User: The target is a nucleotidyltransferase domain-containing protein, or one domain of it, from an Actinomycetota bacterium: MKVGEQVKLKKRLFEILSKTYKSNNIFIFGSHAYGKPDVDSDYDIAIIVKKSSLPQYKRSRIGYSKLRGIGLPVELLVFTEDEIKRLKNVKTSLVSTILEKGLRLDR

The starting nanobody is: QVQLVESGGGLVQPGRSLRLSCAASGYPFGFHMMAWYRQAPGKQRELVASIRRTGSTKYADSVKGRFTISRDNGKNTVYLQMNSLKPEDTAVYYCNVGFGLYWGQGTQVTVSS

Folding the sequences together gives this model.
Amino acid sequence: MKVGEQVKLKKRLFEILSKTYKSNNIFIFGSHAYGKPDVDSDYDIAIIVKKSSLPQYKRSRIGYSKLRGIGLPVELLVFTEDEIKRLKNVKTSLVSTILEKGLRLDR
Amino acid sequence: QVQLVESGGGLVQPGRSLRLSCAASGYPFGFHMMAWYRQAPGKQRELVASIRRTGSTKYADSVKGRFTISRDNGKNTVYLQMNSLKPEDTAVYYCNVGFGLYWGQGTQVTVSS
């Protein structure tokens, strides 16, 4: 795995996703953040938006369409701030793990 | 409301097969990873198999070659085919979507003579 390629990829993901969701609160979680990724491991990305009237899967759809052609597998989860507030104090929840161990894309 | 309902568990003899199903309502499966976990009495819940949105699969070492995860997004269902069952496969099996976003209630699998 080439370090320079990872840096370019993270910058491109942030540019696309921050524009798409109008949010800088974007995290990598899973093996690329706190595990041992394989060559073909998916990038697991969480995005926090202020609010949404959409169900979870419809929020993810627009991001997948904007990442078309990026050339690697990505899984997107899009949370609202209210969902984060409710879940961040639930021990061992996915949200609490992302906030504790996730890597922010904007740094 | 999202509901995940597992089925297909039961009592079987060693060497036999079972097929577990997990059907979802209120949430289309095709947008996130699905997984099967299991928990034996006195043990921690462990990942058994996962299938990514893109179809890529992963398996725990203890089940490789014996278990197969698959999904049918048109039926909003994920499956676990369990062949060559052993007593150590005895556990409650849980369906999971989205890295823990939603869990089923579990289905008991018991492998015993």

Where do they meet?

Model: All structures and outcomes here are model predictions, untested by experiment. Numbering runs sequentially along each chain, not by an antibody scheme.

The binder's CDR1 lies against the target's helical Y57, S60, R61 and Y64. CDR2 faces an acidic patch: the target's loop residues D38, D40 and D42 and strand residues D44 and E75. CDR3 covers the target's hydrophobic F29, L77, F79 and L94.

User: What does G98I/L101M in CDR3 do?

Model: It scores below the starting design, which remains the parent. The binder's I98 rests on target L77, which glycine only grazed, but M101 loses leucine's contact there, keeping only target F79. Two CDR1 hydrogen bonds also go, so the added bulk may disturb the fit.

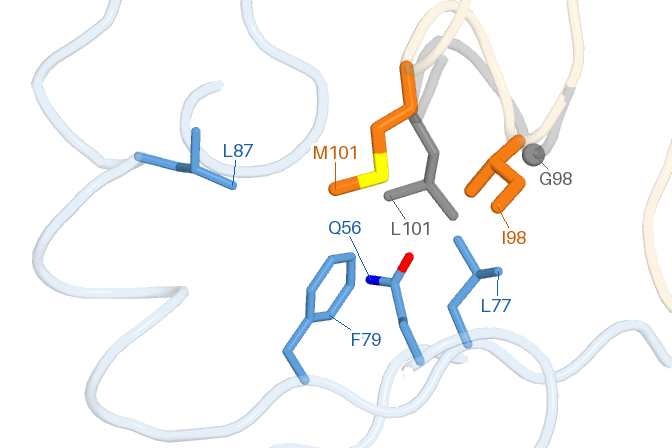
G98I/L101M near target L77 and F79, with old side chains gray, new ones orange and target residues blue. The close-ups each come from a single predicted structure, whose polar contacts are dashed; a bond that most other predictions lack is treated as absent in the text.

User: And M33N/G98M, in CDR1 and CDR3?

Model: The modelled interaction gets weaker. The binder's N33 adds a hydrogen bond to target E75, and M98 reaches target Y57 and L77. But the binder shifts, pulling its P28 and F31 off target Y57, which may outweigh those gains.

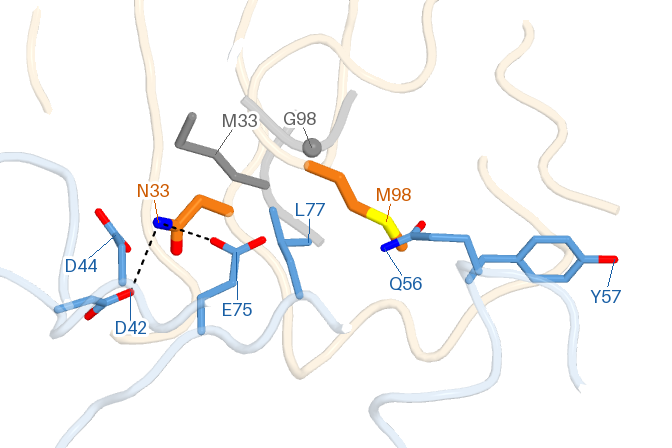
M33N/G98M near target Y57, E75 and L77.

User: What about F31N/H32M/R52N, across CDR1 and CDR2?

Model: It scores far below the parent, with no reliable placement. In the parent, F31 lies against target Y57 and R61, H32 hydrogen-bonds to target S60 and the L76 backbone, and R52 forms salt bridges with target D42 and D44. The swaps remove both rings and the charge, probably too much at once.

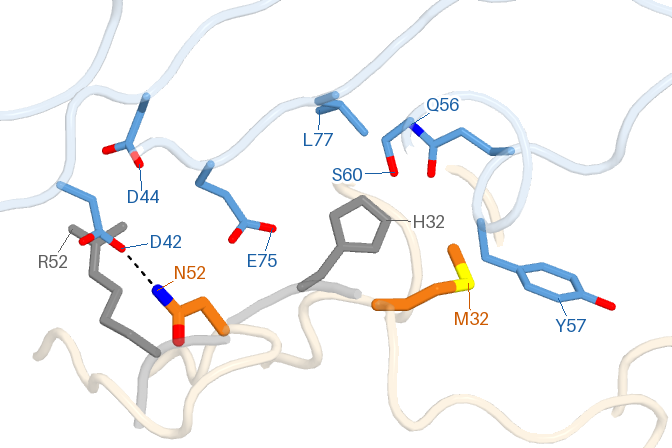
H32M and R52N near target D42, D44, Y57 and S60.

User: How does T54R/K58Y/L101F fare?

Model: By the model, it is much less likely to bind, and its position is uncertain. In CDR2, T54 only brushes target D42, while K58 pairs with target D38, a salt bridge tyrosine cannot make. Phenylalanine at 101 may also crowd target L77 and F79.

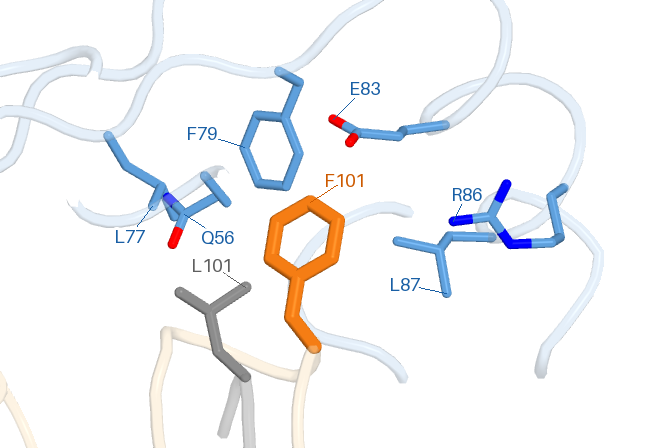
L101F near target Q56, L77 and F79.

User: M33H/R52Y?

Model: The predicted effect is strongly negative, leaving no dependable pose. The binder's M33 bonds to target E75 through its backbone, which histidine could also do. Losing R52's charge among the target's acids is the likelier cause.

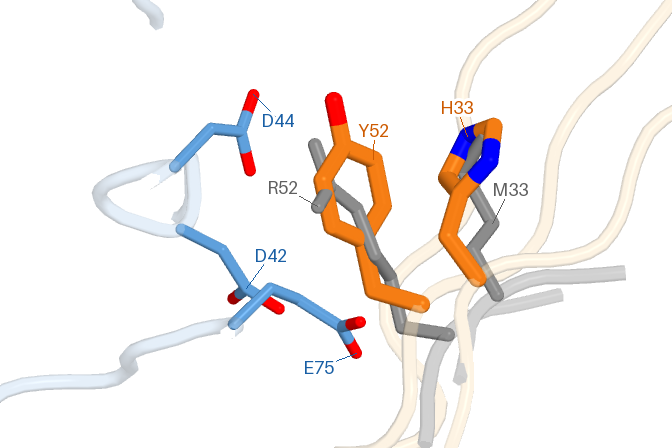
M33H/R52Y near target D42, D44 and E75.

User: What happens with F99N/L101V in CDR3?

Model: It is predicted to bind far more weakly, and the model cannot place it. The parent's F99 nestles among target F29, D44, E75 and L94. A small polar asparagine there and a shorter valine at 101 probably leave hydrophobic surface uncovered.

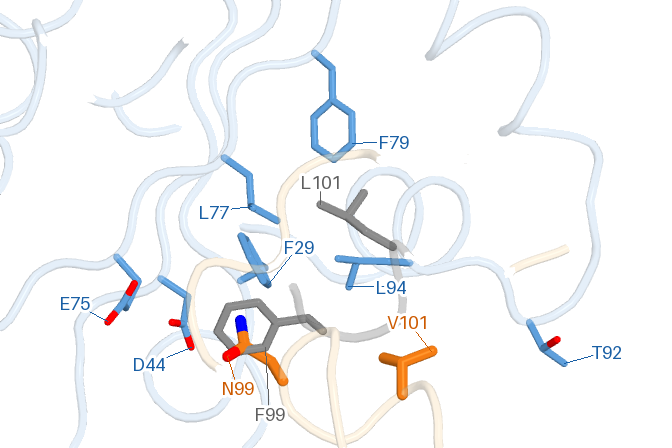
F99N/L101V near target F29, L77, F79 and L94.

User: And F31Y/T57I, in CDR1 and CDR2?

Model: This scores above the parent and replaces it. The binder's Y31 keeps phenylalanine's contacts with target Y57 and R61 and its backbone bond to target Y64. Binder position 57 makes no lasting contact either way, while L101 gains one with target Q56. These small differences don't clearly explain the gain.

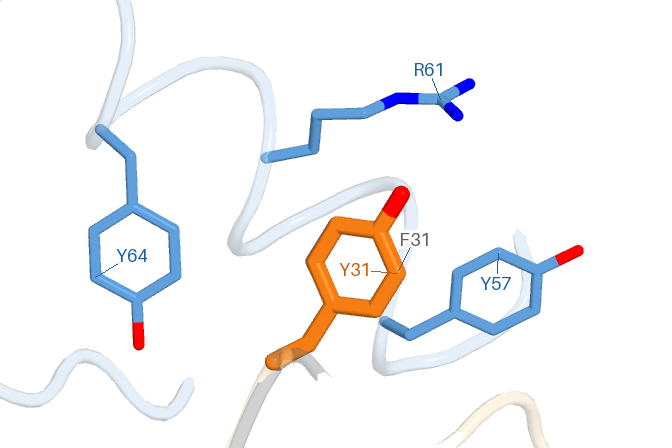
F31Y near target Y57, R61 and Y64.

User: What does R52Y/G98D do on that parent?

Model: The modelled interaction gets much weaker, with no trustworthy pose. Tyrosine cannot keep R52's salt bridge to target D44, and aspartate would put a charge by target L77 and L94. Either could be responsible.

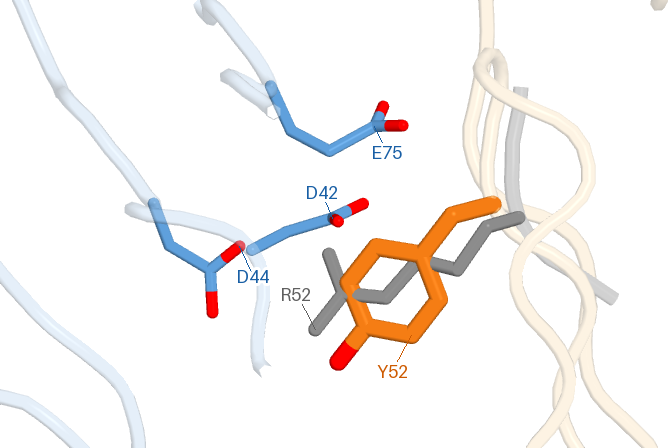
R52Y near target D42, D44 and E75.

User: R53D/F99Y/L101M?

Model: It scores far below the parent, and its placement is unresolved. In CDR2, the parent's R53 leans on target Y64 and hydrogen-bonds to target V74 and E75. Aspartate is shorter and could be repelled by E75, though the two CDR3 swaps may contribute.

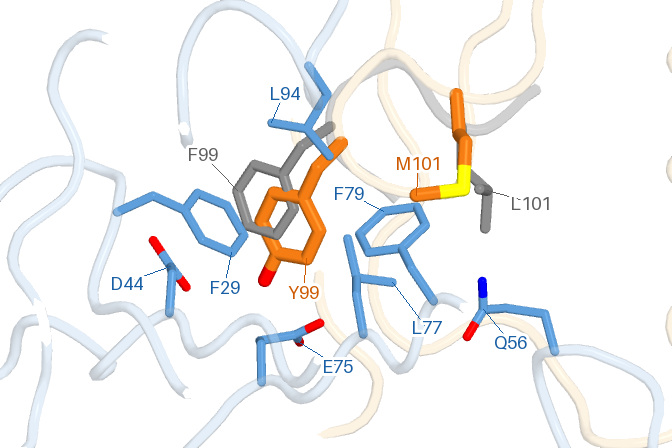
F99Y and L101M near target F29, L77 and F79, with the variant laid onto the parent's pose.

User: What if R53D comes with G98I/Y102N?

Model: The predicted effect is strongly negative, again without a clear pose. The parent's Y102, in CDR3, hardly meets target Q56, so suspicion falls more on losing R53 or enlarging G98.

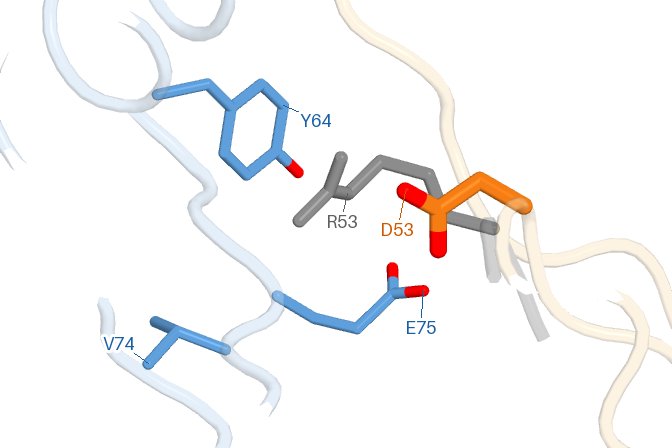
R53D near target Y64, V74 and E75, with the variant overlaid on the parent's pose.

User: How about Y31W/R53Y/L101Y?

Model: The model makes it much less likely to bind and finds no convincing placement. Bulkier rings may not fit where the binder's Y31 meets the target's helix and L101 meets target Q56, L77 and F79. R53's charge goes too.

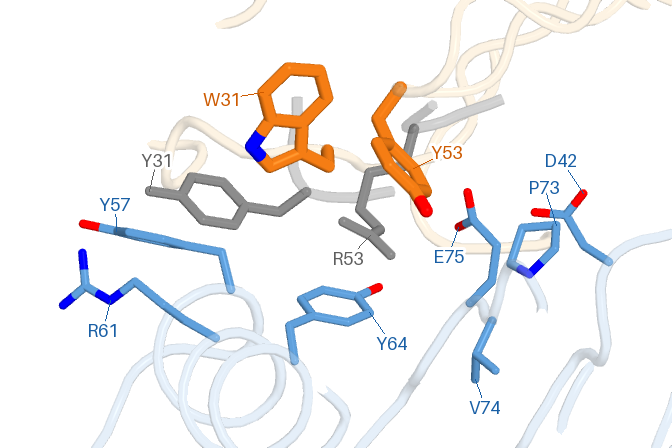
Y31W and R53Y near target Y57, R61, Y64 and E75, with the variant superposed on the parent's pose.

User: And R53M/F99Y/L101S?

Model: It is predicted to bind much more weakly, with the pose in doubt. Methionine keeps much of R53's length but no charge, tyrosine adds a hydroxyl to F99's snug site, and serine offers target L77 and F79 little hydrophobic surface. Their effects can't be separated.

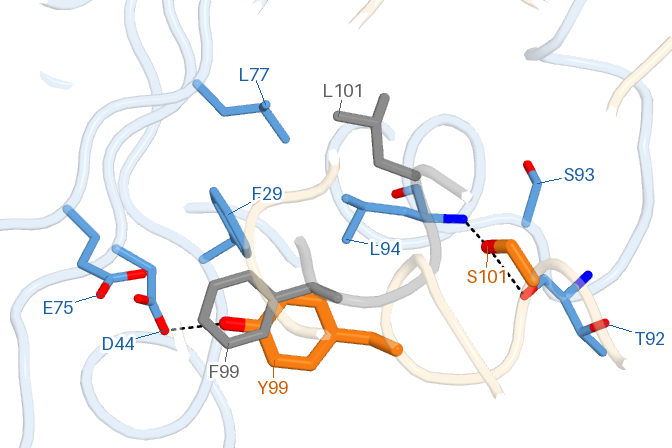
F99Y and L101S near target F29, L77 and L94.

User: What about Y31K/F99Y/Y102F?

Model: This scores far below the parent and cannot be placed reliably. Lysine trades the binder's ring at 31 for a positive charge near target R61, which may repel it. F99Y is also suspect, whereas Y102 has little contact to lose.

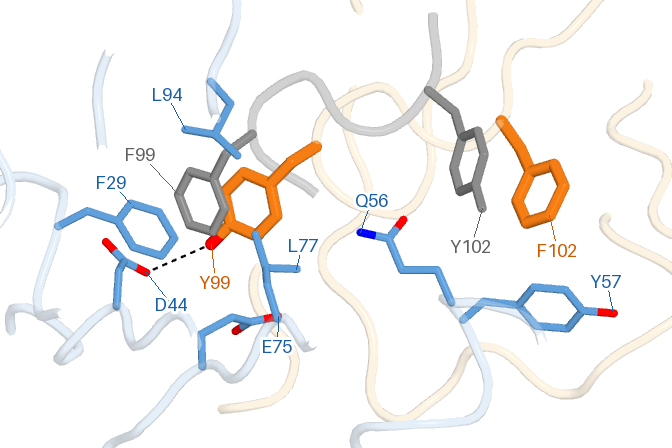
F99Y and Y102F near target F29, D44, Q56 and L94.

User: What does M33E/T54S/S56R do?

Model: The modelled interaction gets stronger, and this becomes the parent. In CDR2, where S56 had no steady partner, R56 forms a salt bridge with target D38 and lies against target D40, hydrogen-bonding to its backbone. The binder's E33 keeps the backbone bond to target E75, S54 stays peripheral, and R53 loses its bond to target V74. Arginine complementing the acidic loop is the likeliest explanation, though it isn't tested alone.

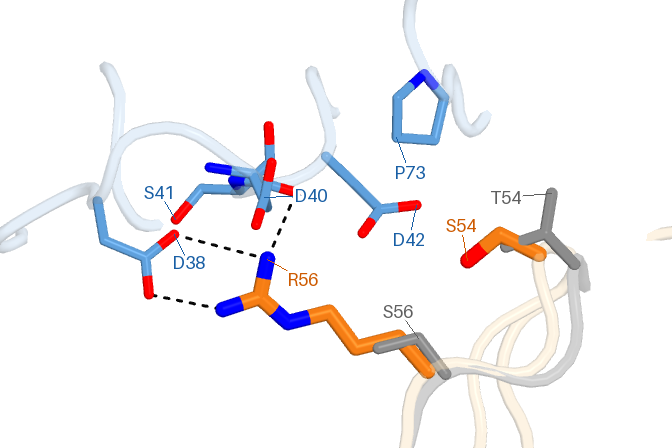
T54S and S56R near target D38, D40, D42 and P73.

User: And P28M/R52Y on this parent?

Model: The predicted effect is strongly negative, with no settled pose. CDR1 gives up the rigid proline resting on target Y57, and R52's salt bridge to target D44 is removed. The added R56 apparently cannot compensate.

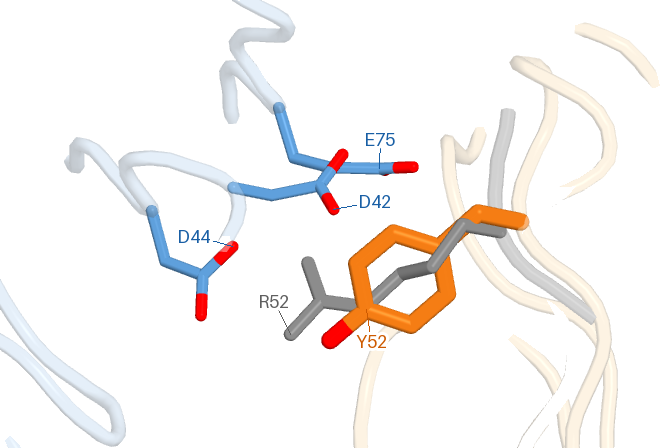
R52Y near target D42, D44 and E75, with the variant laid over the parent's pose.

User: How does F29I/G30E in the binder's CDR1 fare?

Model: It is predicted to bind more tightly and is carried forward as the parent. Neither position touches the target consistently, before or after, so contacts don't explain this. An effect on loop shape is possible.

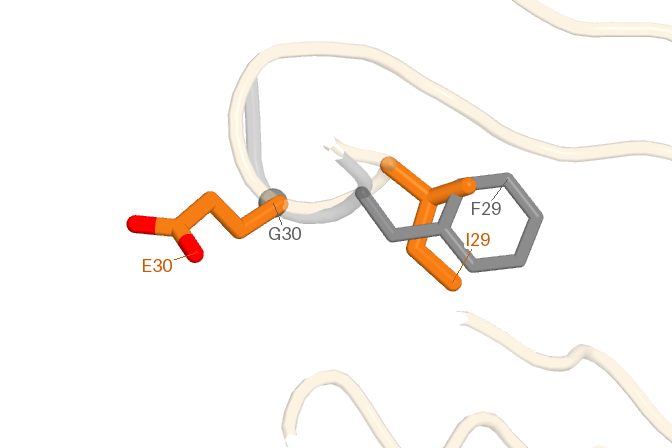
F29I/G30E, with no target residue close enough to draw.

User: P28I/Y31E/G98Y?

Model: It scores below the parent. The binder's I28 still touches target Y57, and Y98 newly reaches target Q56, L77 and F79. E31 forms a salt bridge with target R61 but loses tyrosine's ring contacts with target Y57 and Y64. The binder's H32 also loses its hold on target L76 and L77, perhaps crowded by Y98.

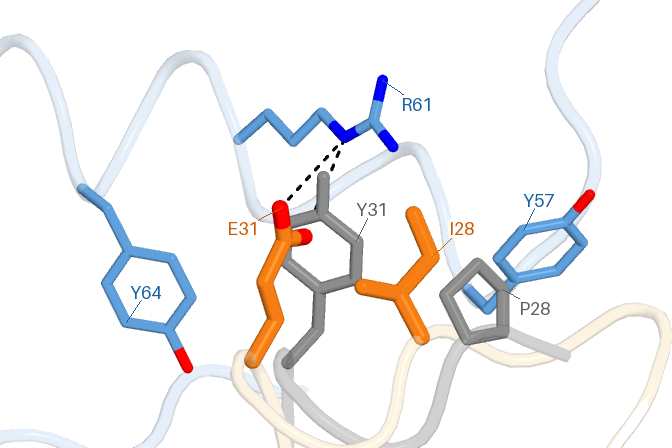
P28I and Y31E near target Y57, R61 and Y64.

User: And R52Q/G98D/Y102D?

Model: By the model, it is far less likely to bind, and no pose is reliable. Neutral glutamine cannot replace R52's salt bridge to target D44, and two new CDR3 aspartates probably suit this hydrophobic and acidic site poorly.

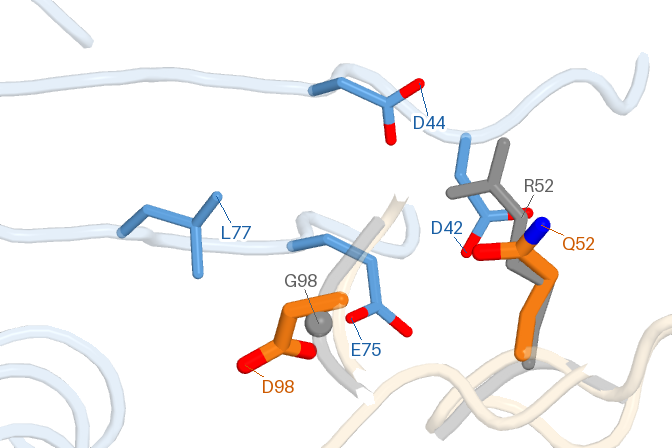
R52Q and G98D near target D42, D44, E75 and L77, with the variant overlaid on the parent's pose.

User: Which design is best overall?

Model: The parent carrying F29I/G30E/F31Y/M33E/T54S/S56R/T57I scores far above the start, with a confidently predicted interface: QVQLVESGGGLVQPGRSLRLSCAASGYPIEYHEMAWYRQAPGKQRELVASIRRSGRIKYADSVKGRFTISRDNGKNTVYLQMNSLKPEDTAVYYCNVGFGLYWGQGTQVTVSS

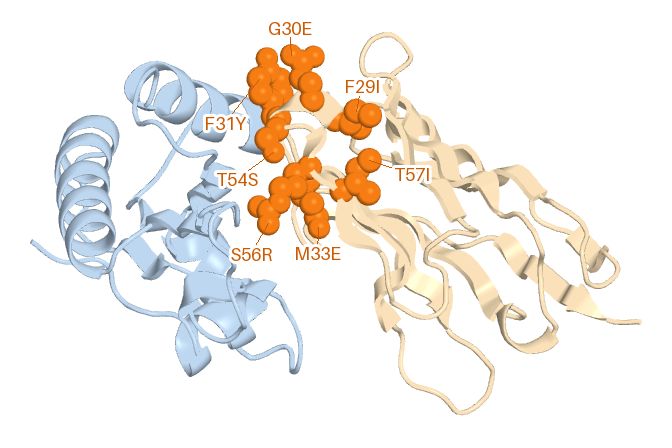
The final complex, with the target pale blue, the binder pale orange and changed side chains as orange spheres.

User: What does this target want from a binder?

Model: The predictions favor three features, with the caveat that every round combines swaps. Against the target's helix, they favor an aromatic at binder position 31, with tyrosine in the best design, alongside P28 on target Y57 and H32 bonding to target S60 and L76.

At the acidic patch, they favor arginines at binder positions 52, 53 and 56, reaching target D44, E75 and D38. Every variant replacing R52 or R53 scores far lower.

Over the target's F29, L77, F79 and L94, they favor the binder's F99 and L101, with glycine kept at 98. Avoid a charge at 31, polar groups at 99, resizing 101 or enlarging 98: all appear only in lower-scoring designs, even when they bring new contacts.